Side-chain changes in a minibinder against an AbiEii/AbiGii family toxin

The target was a bacterial protein of the nucleotidyl transferase AbiEii/AbiGii toxin family, possibly a single domain of it. Its binding site was a largely hydrophobic surface of helices and loops, with charged residues around the rim.

Target sequence: MKDFYDLLALSRLFEFDGKLLTQAIRATFERRNTPLPRETPLGLSAAFAEDNEKARQWSAFVGREPLLLRPSNFSAAIIGIAEFVLPPLHACAFDEGFERRWTAGGPWT

Starting binder, 72 residues: NEDVSPEEFVLYLFSAAAYAVLKRADDPEAWGRRFVEKLRREIGDPRQVEGLRRLVEKALRVFPEYEAALAQ

Modelled complex:
């Protein structure tokens, strides 16, 4: 849960340049020899977001790690993460440009 | 070449986002210290400030690797 929380925290605290973020994503996945997904990844899927065990793990983690994020259920956290990462992931997977900007907390514009 | 776990996948995305945040700074470590100090003044909650310090330190840990890779 920690990495989900940390990624959501970055998206809530900072602005992002879409071009730079897609460059970083492409480099990361190439270095890790990991294919870029063309469909929604399992960890960002509705089924994953609705998993009761993951929801319990999330609640326990959020209660212990009070960052600047408002308390939210795991499903809302996954939706927020997906809104942040899926557009640039799509651009990477289909070798497209992505010149939008992310305001802190979204959306892509 | 097995599929990465959801946690690994998200960690890769965190690393990329951390690079994108820090790339704009001439001195990422100095920027991180100033950012934490700024939030300490504005928030005043030491637990939230400590959580932010941890987040910034995690981001700084991954940054040098990406800078070297993208300089090519």
């Amino acid at each position: 849960m920690k990495d989900f929380y940390d990624l959501l925290a970055l998206s809530r605290l900072f602005e992002f340049d879409g071009k730079l973020l897609t460059q970083a994503i492409r480099a990361t996945f190439e270095r890790r020899n990991t294919p870029l997904p063309r469909e929604t990844p399992l960890g960002l899927s509705a089924a994953f977001a609705e998993d009761n065990e993951k929801a319990r793990q999330w609640s326990a983690f959020v209660g212990r790690e009070p960052l600047l994020l408002r308390p939210s259920n795991f499903s809302a956290a996954i939706i927020g993460i997906a809104e942040f990462v899926l557009p640039p992931l799509h651009a990477c997977a289909f070798d497209e440009g992505f010149e939008r900007r992310w305001t802190a907390g979204g959306p892509w514009t | 070449n097995e599929d990465v776990s959801p946690e690994e996948f998200v960690l890769y995305l965190f690393s990329a986002a951390a690079y994108a945040v820090l790339k704009r700074a001439d001195d990422p470590e100095a920027w991180g210290r100033r950012f934490v100090e700024k939030l300490r003044r504005e928030i005043g909650d030491p637990r939230q400030v400590e959580g932010l310090r941890r987040l910034v330190e995690k981001a700084l840990r991954v940054f040098p690797e990406y800078e070297a890779a993208l300089a090519q």

The binder's first helix lay across target residues including L7, F16, I25, F29 and L89. Its second helix met target F14 and L68, and its third ran from target L68 past D6 to T28. All structures were computed, and each reported change in binding came from a prediction model's assessment of the variant's interface, not from a measurement. Each trial was built on and compared with the baseline, meaning the best design up to that point, and all mutations were in the binder.

Trial 1. F9M and A16Y, both in the first helix, were together predicted to diminish binding. Binder F9 had rested against target F29, P37, P41 and L89, whereas methionine found no stable partner. The small A16 had fitted against target A24 and I25, but tyrosine only grazed target T28, and the binder shifted position. Either losing an aromatic anchor or crowding a tight spot could have been responsible, and neither mutation was kept.

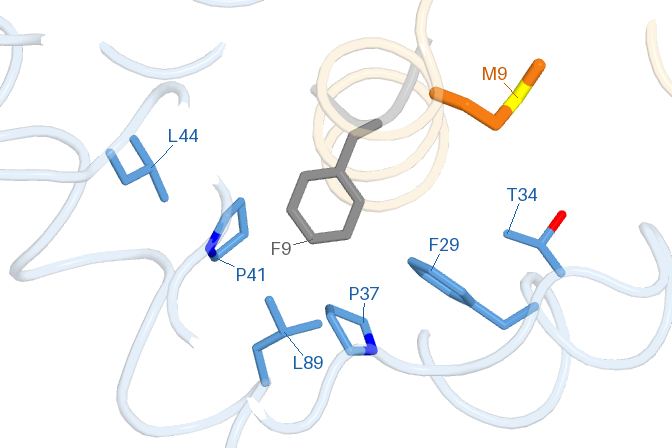
F9M near target F29, P37, P41 and L89, with the old side chain in gray, the new one in orange and target residues in blue. Here and below, any dashes link polar atoms that lie close in one sampled model; some don't hold up in repeat predictions, and the text doesn't count them.

Trial 2. With L13K in the first helix, predicted affinity decreased sharply. The leucine had nestled among target L7, I25, F29, V85 and L89, while the lysine variant could not be placed reliably on the target. The likely cause was the cost of burying a charge among nonpolar side chains, and the leucine stayed.

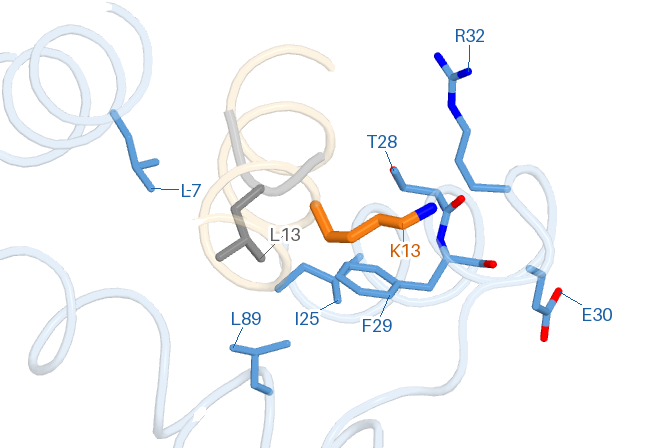
L13K, overlaid on the baseline's pose, with target residues including L7, I25, F29 and L89.

Trial 3. L11R, also in the first helix, was predicted to be neutral. Leucine had leaned on target D3, and arginine preserved that contact while adding a salt bridge to it. Charges must shed some water to pair, which may explain why the bridge brought no net benefit. The baseline was unchanged.

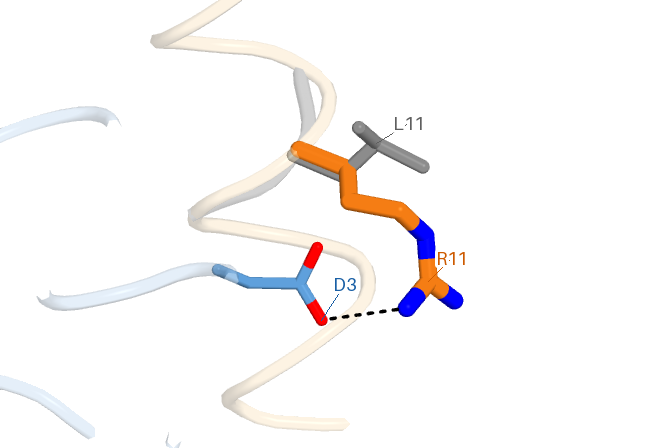
L11R beside target D3.

Trial 4. The first-helix pair L13I and V21D was predicted to be deleterious. Isoleucine retained most of the leucine's partners but no longer reached target L89. Binder V21 had sat against target F14 and F16, whereas aspartate only skimmed those rings and the acidic target E15, and the binder's pose moved. A carboxylate seemed poorly suited to that setting, although the altered shape at position 13 could also have contributed. Both mutations were dropped.

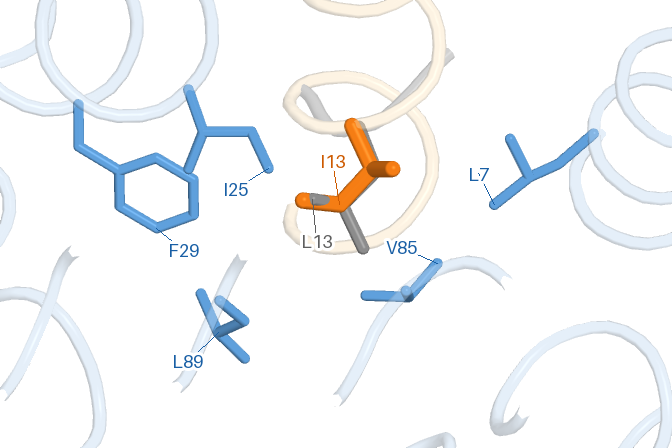
L13I among target L7, I25, F29, V85 and L89.

Trial 5. L39I in the second helix and L52A in the third were predicted to boost binding greatly. Binder L39 had hardly reached target L68, but isoleucine settled against it, and position 52 kept its own contact with that residue despite shrinking. Binder F35 also gained contacts with target L13 and L68, as did binder F14 with target L7. The reshaped side chains may have let the helices close more snugly around the target loop, though neither mutation was tested alone. Both entered the baseline.

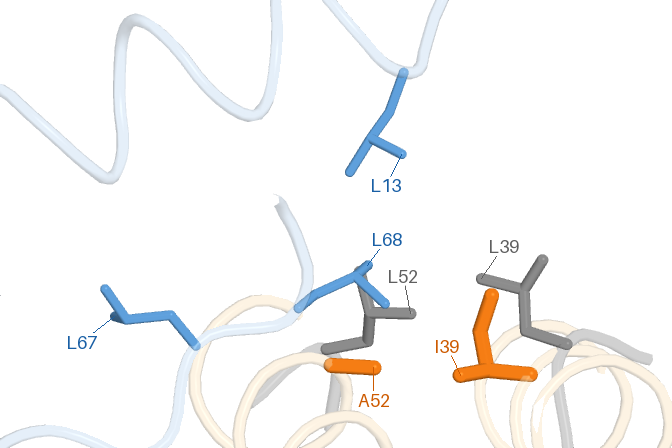
L52A and L39I with target L13, L67 and L68.

Trial 6. Predicted affinity increased with A59M in the third helix. Alanine had made no lasting contact, while the longer, flexible methionine reached target L10 and F14, probably filling unused hydrophobic space. Elsewhere, binder A20 lost contact with target L21, and binder R24 moved away from the similarly charged target R101. A59M was carried forward.

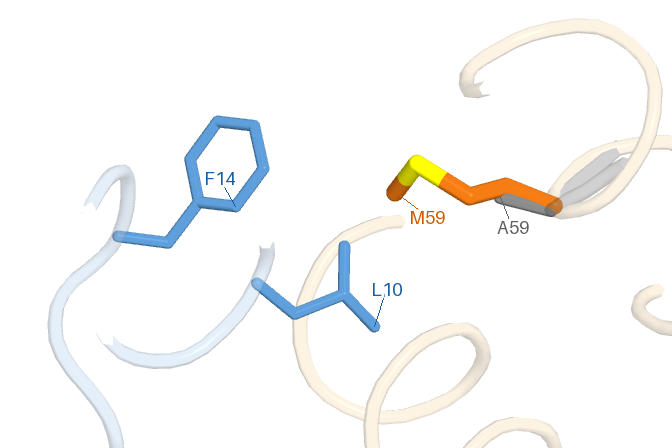
A59M with target L10 and F14.

Trial 7. Combining L11N in the first helix with L70S in the third left predicted affinity about the same. Asparagine lay against target D3 as leucine had, while serine gave up the contact with target A27. Neither leucine appeared essential in this design, and the baseline stood.

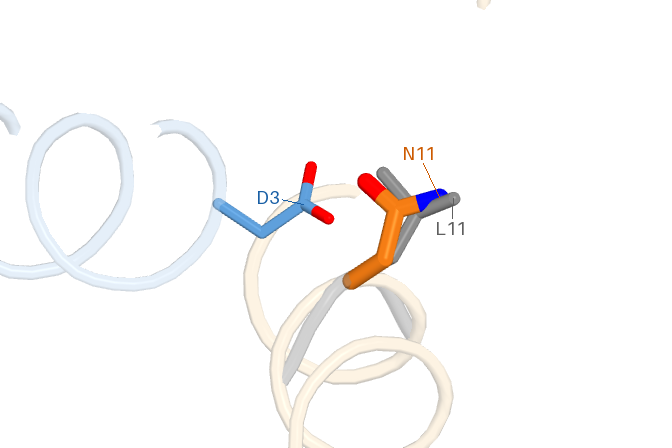
L11N next to target D3.

Trial 8. A18V in the first helix was predicted to have little effect on binding. Alanine and valine both merely brushed target L10, so the added bulk bought no real packing. Binder Y66 gained a hydrogen bond to the backbone of target A24, but other contacts lapsed, including binder A17 with target F84 and a salt bridge from binder E65 to target R32. The mutation was not adopted.

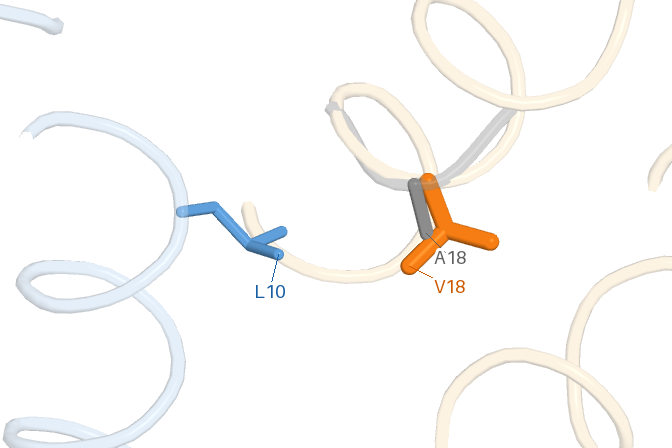
A18V near target L10.

Trial 9. Predicted affinity held steady with L11A in the first helix. Alanine scarcely reached target D3, the leucine's only partner. Since arginine and asparagine had also been tolerated, position 11 seemed to contribute little to the interface. The baseline kept its leucine.

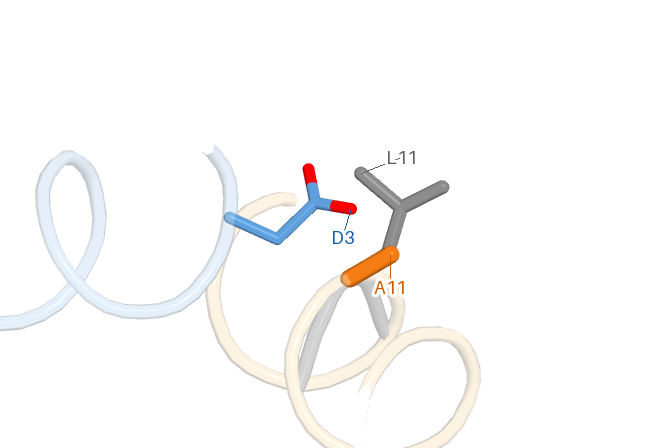
L11A alongside target D3.

Trial 10. R54I in the third helix was predicted to be neutral. Arginine had formed a salt bridge with target E65 and rested on target P66, whereas isoleucine made only glancing contact with target K2 and P66. This rim salt bridge was apparently dispensable, but removing it offered no advantage and the baseline remained.

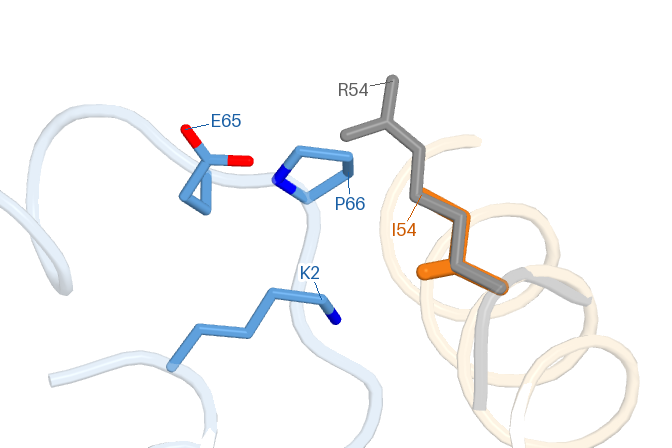
R54I with target K2, E65 and P66.

Trial 11. Y66V, late in the third helix, was predicted to be beneficial. Tyrosine had pressed against target T28 and formed a hydrogen bond to it, while valine only grazed target A24 and T28, so its own contacts did not explain the gain. Binder A69, however, now met target A27, suggesting that removing the large ring let the helix end sit closer. Binder R24 also came back near the positive target R101. Y66V joined the baseline.

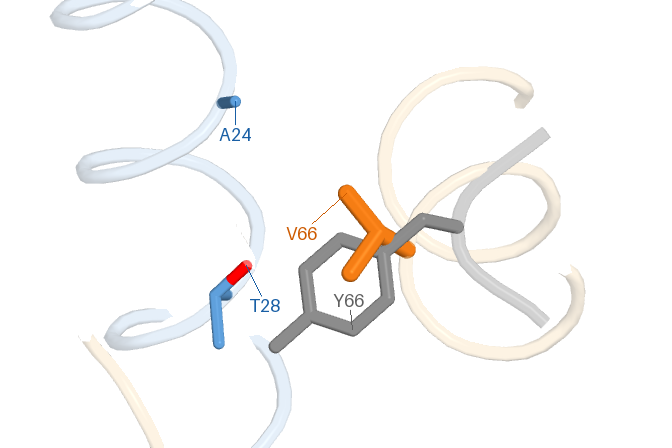
Y66V beside target A24 and T28.

Trial 12. When A18E in the first helix was paired with Q72S at the C-terminus, predicted affinity decreased. Glutamate, like alanine, only brushed target L10, and serine lost the glutamine's faint contact with target R31. Contacts of binder L11 with target D3 and binder L70 with target Q23 also disappeared. Because valine had been tolerated at position 18, charge near a hydrophobic surface was a plausible cause, but Q72S could not be excluded. The pair was discarded.

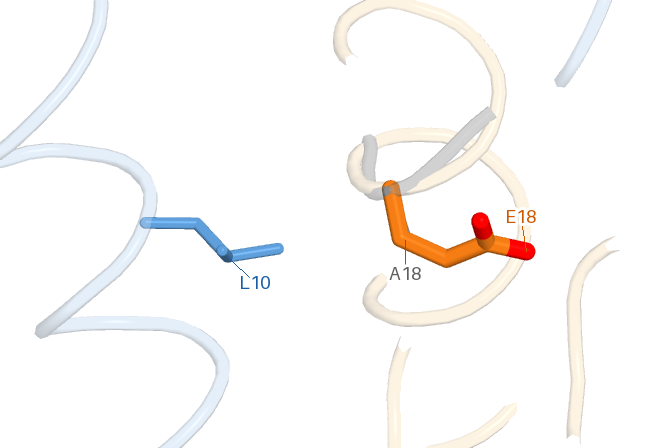
A18E near target L10.

Trial 13. A68E in the third helix made little difference to predicted affinity. Alanine had been just within reach of target R31, and glutamate formed a salt bridge with it, while binder R24 moved away from target R101. As in trial 3, a new charge pair at the rim seemed to be worth little, and it was not retained.

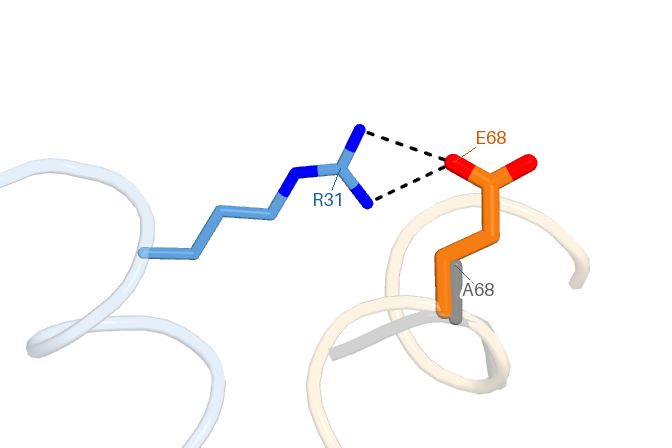
A68E with target R31.

Trial 14. Y12M in the first helix was predicted to leave binding essentially unchanged. Methionine covered the same target residues as tyrosine: T28, F29, R32 and T34. This suggested that a long, mostly nonpolar side chain was enough here, with or without a ring. The baseline kept tyrosine.

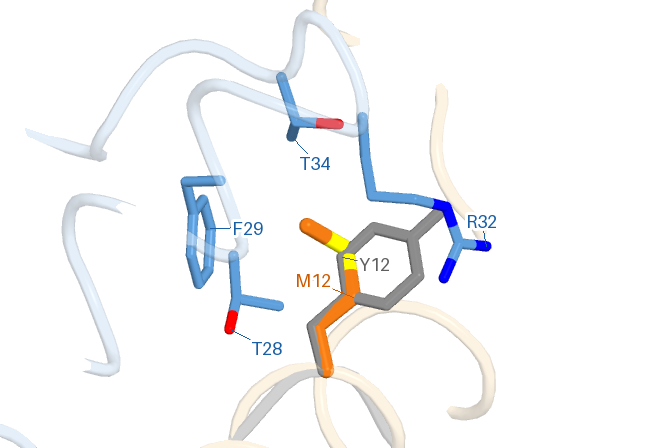
Y12M among target T28, F29, R32 and T34.

Trial 15. With R54H in the third helix, predicted affinity stayed level. Histidine lost the salt bridge to target E65 and most of the contact with target P66, while the backbone of binder E65 gained a hydrogen bond to target R31. The result agreed with R54I in marking this position as permissive, and the baseline did not change.

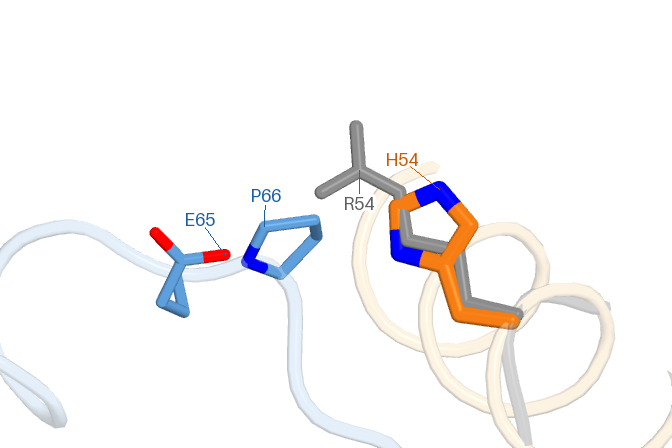
R54H next to target E65 and P66.

Trial 16. E7D in the first helix and K58L in the third were jointly predicted to be neutral. Binder E7 had touched target F4 and formed a hydrogen bond to the backbone of target M1. The shorter aspartate lost both interactions but stayed near the negative target D3. Leucine at position 58 gave up salt bridges to target D3 and D6, yet also removed a positive charge from beside target K2. Losses and relief may have offset each other, or these contacts may simply have mattered little. Neither mutation was kept.

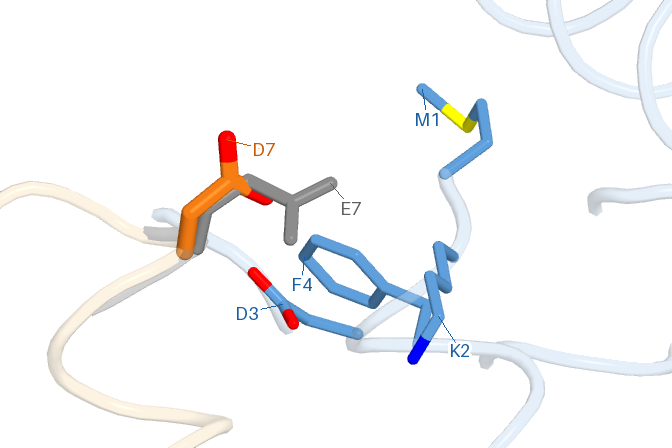
E7D with target M1, K2, D3 and F4.

The best design overall was the baseline set in trial 11, carrying L39I, L52A, A59M and Y66V. Its interface was modelled with confidence, and its predicted binding was far better than that of the starting design.

Final binder: NEDVSPEEFVLYLFSAAAYAVLKRADDPEAWGRRFVEKIRREIGDPRQVEGARRLVEKMLRVFPEVEAALAQ

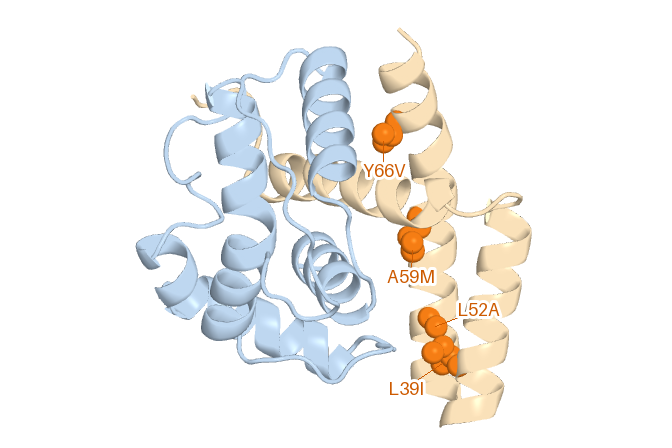
The final complex, with the target in pale blue, the binder in pale orange and side chains that differ from the start as orange spheres.

Against this target, the predictions favored a binder with a hydrophobic face on its first helix. That meant leucine at position 13 among target L7, I25, F29, V85 and L89. On the weaker evidence of paired mutations, it also meant keeping an aromatic ring at position 9, a small residue at 16 and a nonpolar one at 21. Position 12 accepted either tyrosine or methionine.

On the other helices, the predictions favored fit over size: isoleucine at 39 together with alanine at 52 around target L68, methionine at 59 reaching target L10, and a compact valine at 66. Binder positions 7, 11, 54, 58 and 68 tolerated the changes tried, and adding or removing salt bridges there did little to predicted affinity. The clearest thing to avoid was charge on the hydrophobic face, above all at position 13 and possibly at 18 and 21.